# Antibody Fv variants against a bacterial cupin domain-containing protein

The target was a bacterial cupin domain-containing protein, possibly a single domain of it. The site consisted mostly of loops rich in glutamate, bordered by strand and helix residues.

Target sequence: MFLPTSTSHHFTSEFARKKQLLPEELSALVFSHGSMKLRYYAPQEEDRQIAHAQDELYIVISGSGFFEQNGKEHSFQPHDVIFVPAGVDHRFTNFTEDFATWVIFYGSPGGELKLS

Starting Fv: VH: EVQLVESGGGLVQPGGSLRLSCAASGFTFSTRYMNWVRQAPGKGLEWVGEISLRGGIPTTHYAESVKGRFTISRDDSKNSLYLQMNSLKTEDTAVYYCARIRFGSNGRKNPSEGESPWGQGTTVTVSS VL: DIVMTQTPLSLSVTPGQPASISCKSSQSLLHSNGFTRLNWVLQKPGQSPQRLIYEVSKRDSGVPDRFSGSGSGTDFTLKISRVEAEDVGVYYCMQKQYLITFGQGTKLEIK

Here is the predicted structure of the unmutated complex.
Amino acid sequence: MFLPTSTSHHFTSEFARKKQLLPEELSALVFSHGSMKLRYYAPQEEDRQIAHAQDELYIVISGSGFFEQNGKEHSFQPHDVIFVPAGVDHRFTNFTEDFATWVIFYGSPGGELKLS
Amino acid sequence: EVQLVESGGGLVQPGGSLRLSCAASGFTFSTRYMNWVRQAPGKGLEWVGEISLRGGIPTTHYAESVKGRFTISRDDSKNSLYLQMNSLKTEDTAVYYCARIRFGSNGRKNPSEGESPWGQGTTVTVSS
Amino acid sequence: DIVMTQTPLSLSVTPGQPASISCKSSQSLLHSNGFTRLNWVLQKPGQSPQRLIYEVSKRDSGVPDRFSGSGSGTDFTLKISRVEAEDVGVYYCMQKQYLITFGQGTKLEIK
Repeated sequence: MFLPTSTSHHFTSEFARKKQLLPEELSALVFSHGSMKLRYYAPQEEDRQIAHAQDELYIVISGSGFFEQNGKEHSFQPHDVIFVPAGVDHRFTNFTEDFATWVIFYGSPGGELKLS
Repeated sequence: EVQLVESGGGLVQPGGSLRLSCAASGFTFSTRYMNWVRQAPGKGLEWVGEISLRGGIPTTHYAESVKGRFTISRDDSKNSLYLQMNSLKTEDTAVYYCARIRFGSNGRKNPSEGESPWGQGTTVTVSS
Repeated sequence: DIVMTQTPLSLSVTPGQPASISCKSSQSLLHSNGFTRLNWVLQKPGQSPQRLIYEVSKRDSGVPDRFSGSGSGTDFTLKISRVEAEDVGVYYCMQKQYLITFGQGTKLEIK
């Protein structure tokens, strides 16, 4: 039986923090709708993720550190939003051990191609 | 300089209680996982427990041998880690270390982030 | 808990000769996220432990390249290609699939 949790569509960071990772996951799935997936990501020491097929947004919940994409690196802090286009290599580095972020994957594989 | 200094060890009878403290300095304590490790006389290292910070929320885990008897806590305003030991047994006799233990890279941009200090230890003796 | 078994527990080596220490876990340490949390640490006489190798085979900064780690799954090895006097101490493997456990330690001595 499916619980009707989707009727609220309101997810706290505490709810997301308590979601259990499946054995093969790097982040916990909180909600999905169509192509969009909302995940909670809290790597302990190293970010081992690879480039993803969809566009993605990070919304930092806690912690601080550095973020690299396209050969550039800059610091991040809570409440920062970071966009990563589909297929782009990226990495959180030298982050504090309380680091956690929302991740939103959305759109077609390869990213959004026509906006006009 | 990163330092961890344990205190509060001593002689206690079986069934007794003792509270250990660990004073931290030289790094940002409030954003770091912390561990307790012990070493019985003439024996190897044994992990006691951790206090982690998933999403900024302290979460504790313990070795089976101490679960239910030991409690780890922290006070970030005092840069201090604690180990409350209850219902002590003779097999709890050991030198107790507080430590940062990492399993990943230290990174290159902030060397103090990558240090994995252990304290000098404090001795607990449980005997009648 | 995952039991870590080291062999040998004691090793006496002539300076300049190689040494090899085995560590076997009671369960596989493979993880789908692409890494294995297995460290080698050294406790020199009278000192606190120091990390030598992390993630099976990666050396920490300042660790000589005569130290190398290898293995996967349940079987892991630390090798010292040429033992020097400063290498004496007790070597531990340790893991954190979930909770941390140590091997029993291997005491390395110069003969």

All structures and binding outcomes here came from a structure prediction model, and none was measured. Numbering is sequential along each chain. Binder residues are marked VH or VL, and unmarked residues belong to the target. Each variant was compared with the baseline, the best design up to that point.

## 1. VH Gly55Tyr

VH Gly55, in CDR-H2, lightly brushed Arg17, Tyr40, Ser62, Asp98 and Ala100. The binder bearing VH Gly55Tyr was predicted to fall far short of the baseline. No reliable pose emerged, probably because this enclosed spot had no room for a ring.

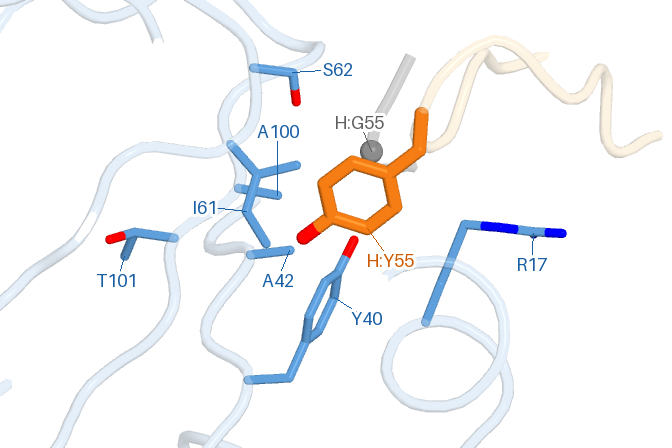
VH Gly55Tyr on the earlier pose near Arg17, Tyr40 and Ser62, with the old side chain gray, the new one orange and target residues blue. The close-ups each come from a single predicted structure, whose polar contacts are dashed; some don't hold up in repeat predictions, and the text doesn't count them.

## 2. VH Phe103Lys

VH Phe103, in CDR-H3, hydrogen-bonded to Glu45 through its backbone. What VH Phe103Lys did, basically, was sharply reduce predicted binding. The complex could not be placed with confidence. Lysine might seem suited to an acidic site, but the ring may have supported the loop's shape.

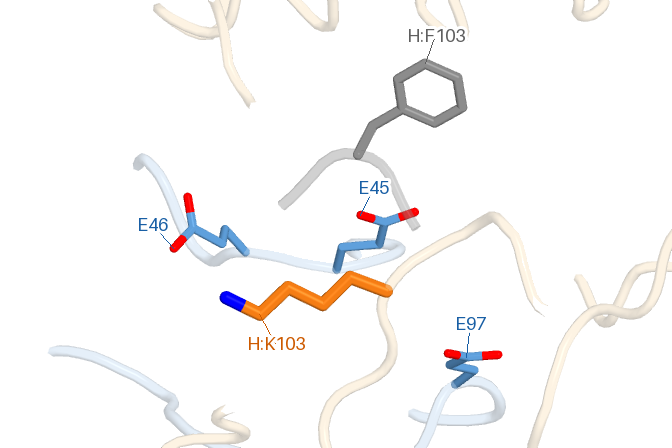
VH Phe103Lys on the earlier pose near Glu45, Glu46 and Glu97.

## 3. VH Thr31Leu

VH Thr31, in CDR-H1, rested against Thr96 and Asp98 and shared a backbone hydrogen bond with Glu97. There was reason to expect much weaker binding from VH Thr31Leu. No dependable pose resulted, perhaps because leucine was too long to let the backbones meet.

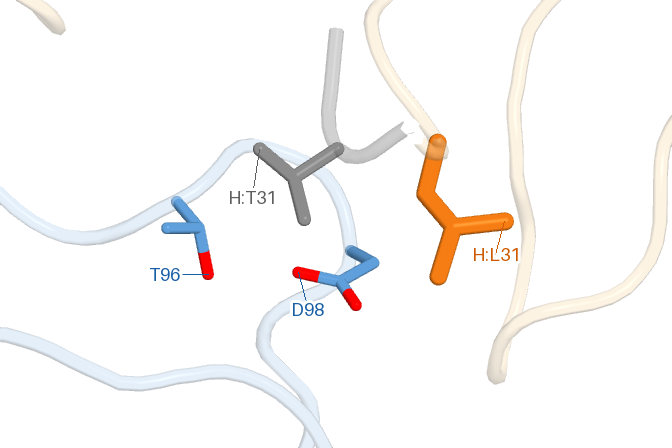
VH Thr31Leu on the earlier pose near Thr96 and Asp98.

## 4. VH Leu53Tyr

VH Leu53, in CDR-H2, lay against Asp98. Against the baseline, VH Leu53Tyr was predicted to give a far poorer binder. Its placement was uncertain, and the larger, rigid ring may have crowded the target loop.

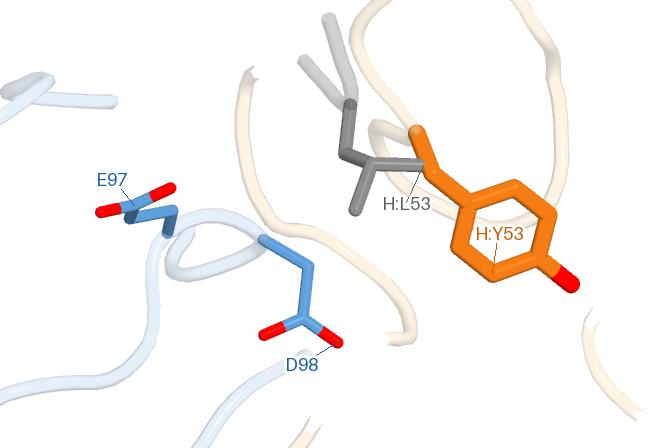
VH Leu53Tyr on the earlier pose near Glu97 and Asp98.

## 5. VL Arg37Tyr

VL Arg37, in CDR-L1, hydrogen-bonded to Gln44. The binder bearing VL Arg37Tyr outperformed the baseline in the prediction, and the edit was carried forward.

The tyrosine packed against Glu45, which also gained a hydrogen bond from VH Tyr33. VH Arg102 formed a salt bridge with Glu45 and bonded to its backbone. The ring plausibly helped seat this glutamate among its VH partners, outweighing the loss of a positive charge.

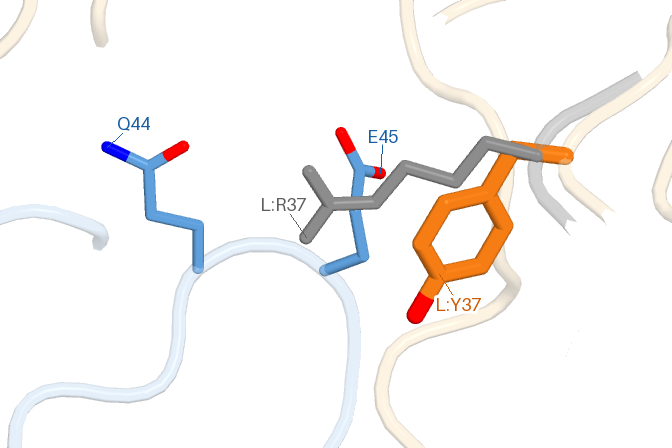
VL Arg37Tyr with Gln44 and Glu45.

## 6. VH Asn106Gly

VH Asn106, in CDR-H3, nestled against Asn94 and Phe95 and hydrogen-bonded to their backbones. In essence, VH Asn106Gly cut predicted binding severely. No convincing pose remained. Glycine removed the side-chain amide and probably loosened the loop as well.

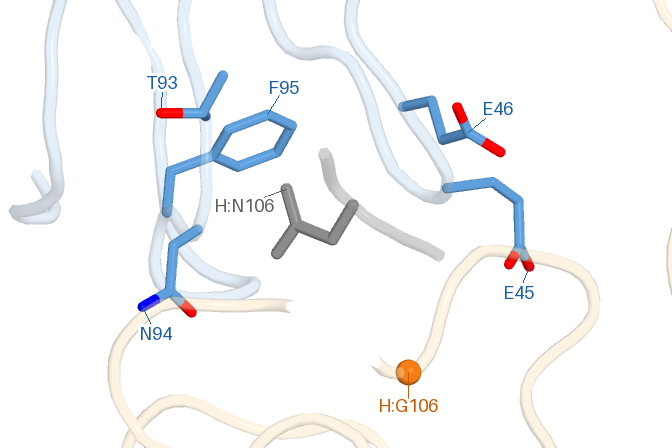
VH Asn106Gly on the earlier pose near Glu45, Asn94 and Phe95.

## 7. VH Arg108Pro

VH Arg108, in CDR-H3, leaned on Asn94 and hydrogen-bonded to it. There was reason to expect stronger binding from VH Arg108Pro, which joined the baseline.

Proline only grazed Asn94, but VH Asn106 gained hydrogen bonds to the backbones of Gln44 and Glu45, and VH Arg32 gained a salt bridge with Glu97. VH Arg54 lost its packing against Arg17, and VH Arg102 lost contacts with Glu45. Proline restricts the backbone, so it may have held CDR-H3 in a favorable shape.

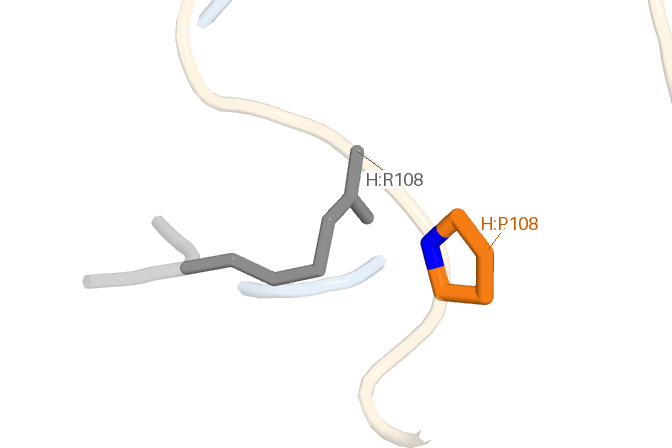
VH Arg108Pro, with the old binder laid onto the new pose and no target residue close enough to draw.

## 8. VH Asn106Leu

VH Asn106 now bonded to the backbones of Gln44, Glu45, Asn94 and Phe95. Relative to the baseline, VH Asn106Leu was predicted to leave a much poorer binder, with no trustworthy pose. Leucine is about the size of asparagine but its side chain cannot hydrogen-bond, suggesting that the amide mattered.

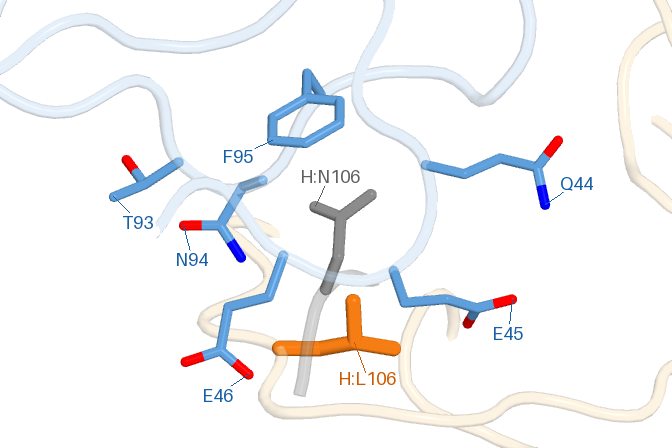
VH Asn106Leu on the earlier pose near Gln44, Glu45, Asn94 and Phe95.

## 9. VH Asn106Ile

VH Asn106 still bridged those target loops, packing against Glu45 and Phe95. The binder bearing VH Asn106Ile was computed to underperform the baseline by a wide margin. Its pose was unresolved. As with glycine and leucine, the missing amide was the simplest explanation.

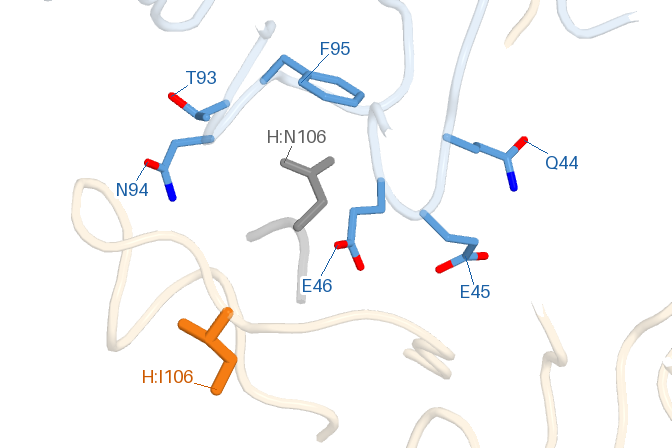
VH Asn106Ile on the earlier pose near Gln44, Glu45, Asn94 and Phe95.

## 10. VH Arg54Trp

VH Arg54, in CDR-H2, hydrogen-bonded to the backbone of Arg17 and lay along Tyr40 and Ala42. What VH Arg54Trp did was greatly reduce modelled binding. No clear pose emerged, and tryptophan probably could not reproduce arginine's slender reach and polar tip.

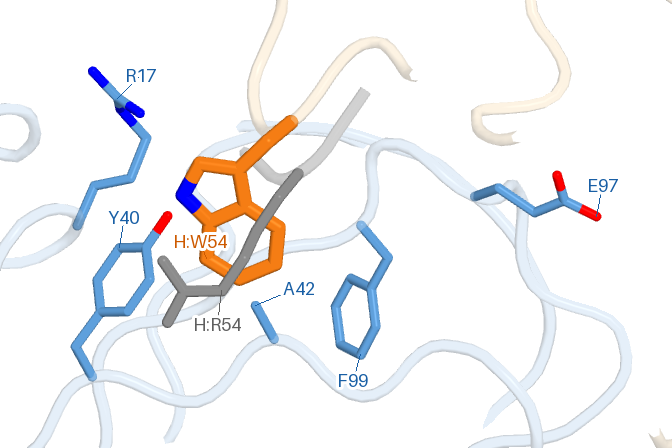
VH Arg54Trp on the earlier pose near Arg17, Tyr40 and Ala42.

## 11. VH Ser105Asn

VH Ser105, in CDR-H3, hydrogen-bonded to Glu46. There was reason to expect that VH Ser105Asn weakened binding.

Asparagine found no lasting contact. Neighboring VH Asn106 lost its bonds to Gln44 and Glu45, and VL Lys96 lost its salt bridge with Glu45. The larger side chain may have nudged CDR-H3 off this stretch.

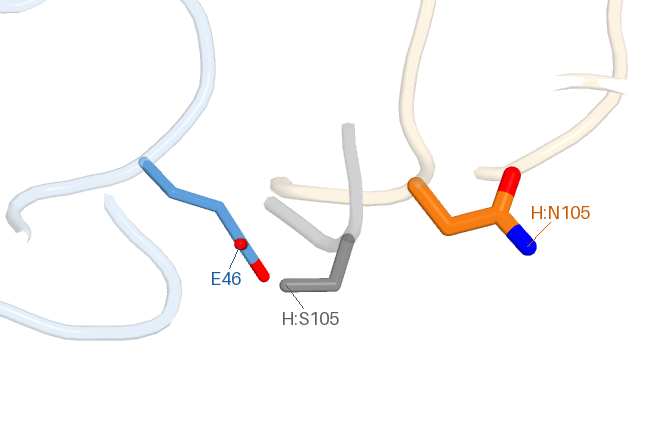
VH Ser105Asn with Glu46.

## 12. VH Ser105Tyr

This edit replaced the same serine, bonded to Glu46, with an aromatic residue. Against the baseline, VH Ser105Tyr was predicted to make a poorer binder.

Tyrosine merely skimmed Glu45 and Glu46. VH Arg102 gained contacts with Glu45 and Glu97, but VH Asn106 again let go of Gln44 and Glu45. Keeping a hydroxyl was apparently not enough without serine's small size.

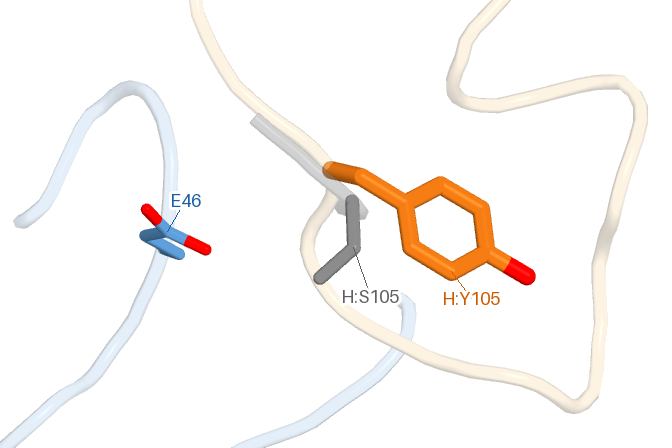
VH Ser105Tyr with Glu46.

## 13. VH Thr31Leu

This edit recurred on the updated baseline, where VH Thr31 still touched Thr96 and Asp98 and bonded to Glu97. The binder bearing VH Thr31Leu fell far below the baseline in the prediction.

Leucine kept only the Asp98 contact, and the pose shifted. Despite new packing elsewhere, VH Tyr33 lost Glu97 and VH Leu53 lost Asp98, consistent with extra bulk prying this loop away.

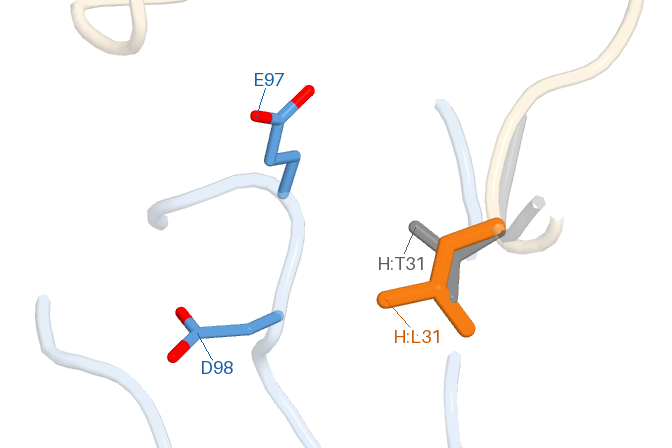
VH Thr31Leu near Glu97 and Asp98, with the old binder laid onto the new pose.

## 14. VH Arg32Lys

VH Arg32, in CDR-H1, packed against Glu97 and formed a salt bridge with it. Basically, VH Arg32Lys lowered predicted binding drastically, leaving no reliable pose. The charge was preserved, so arginine's length or its broader hydrogen-bonding group may have mattered.

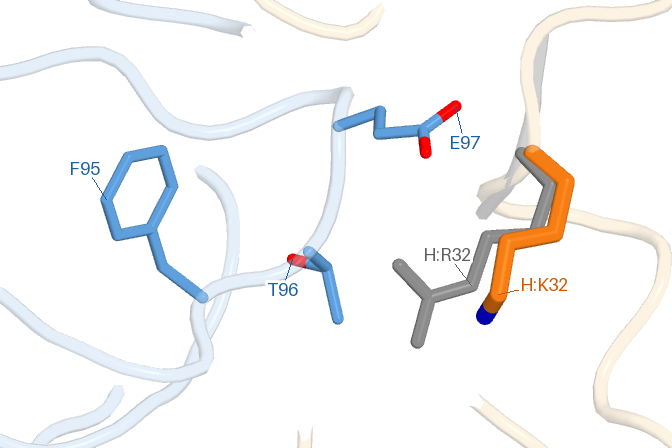
VH Arg32Lys on the earlier pose near Phe95, Thr96 and Glu97.

## 15. VH Tyr33Asn

VH Tyr33, in CDR-H1, packed against Gln44 and Glu97 and hydrogen-bonded to both, using its backbone for Glu97. There was reason to expect much stronger binding from VH Tyr33Asn, and this variant became the baseline.

Asparagine kept those bonds and the Glu97 packing, while VL Ser32 gained a backbone bond with Glu24. VH Arg54 lost Tyr40, and VH Arg32 lost Glu97, so that salt bridge seemed dispensable here. A smaller residue may have eased crowding, though the contacts did not explain so large a gain.

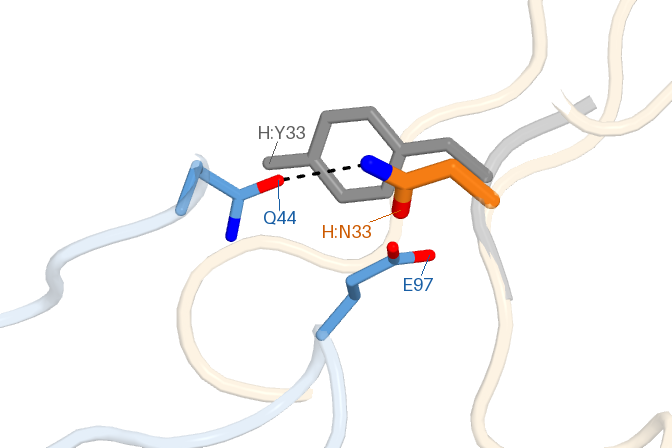
VH Tyr33Asn with Gln44 and Glu97.

## 16. VH Gly55Pro

VH Gly55 sat just within reach of Arg17, Tyr40, Ser62 and Asp98 through Ala100. Against the baseline, VH Gly55Pro was predicted to leave a far poorer binder.

Proline packed against Arg17 and bonded to it through the backbone. Some packing appeared elsewhere, but hydrogen bonds vanished between VH Arg54 and Arg17, VH Gly56 and Asp98, and VH Phe103 and Glu45. Together with the tyrosine variant, this suggested a need for glycine's small size or backbone freedom.

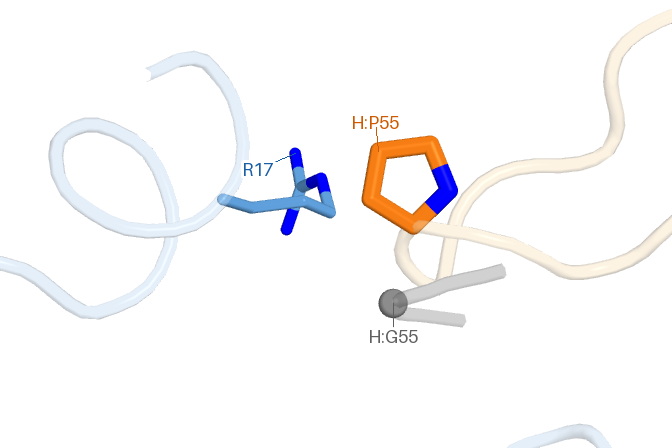
VH Gly55Pro near Arg17, with the old binder laid onto the new pose.

## What this target wants from a binder

The best design was VL Arg37Tyr + VH Arg108Pro + VH Tyr33Asn. It had a confidently modelled interface and was predicted to bind far better than the start.

Final Fv: VH: EVQLVESGGGLVQPGGSLRLSCAASGFTFSTRNMNWVRQAPGKGLEWVGEISLRGGIPTTHYAESVKGRFTISRDDSKNSLYLQMNSLKTEDTAVYYCARIRFGSNGPKNPSEGESPWGQGTTVTVSS VL: DIVMTQTPLSLSVTPGQPASISCKSSQSLLHSNGFTYLNWVLQKPGQSPQRLIYEVSKRDSGVPDRFSGSGSGTDFTLKISRVEAEDVGVYYCMQKQYLITFGQGTKLEIK

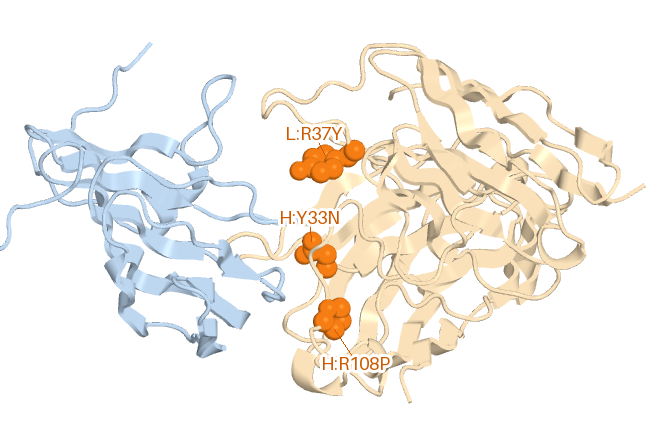
The whole final complex, with the target pale blue, the binder pale orange and side chains that differ from the start as orange spheres.

The predictions favored close hydrogen bonding to the loops spanning Gln44 to Glu46 and Asn94 to Asp98, often through backbone atoms. In CDR-H3, that meant phenylalanine at VH 103, a small serine at VH 105, a bridging asparagine at VH 106 and proline at VH 108. Tyrosine at VL 37 and lysine at VL 96 completed the surroundings of Glu45.

In CDR-H1, they favored compact polar residues, threonine at VH 31 and asparagine at VH 33, with arginine between them. CDR-H2 did best with leucine, arginine and glycine at VH 53 to 55.

They disfavored extra bulk at VH 31, 53, 55 and 105, tryptophan at VH 54, and loss of the amide at VH 106. Although the site was acidic, positive charge alone was a poor guide: lysine at VH 32 or 103 sharply lowered predicted binding, while two of the retained edits removed an arginine.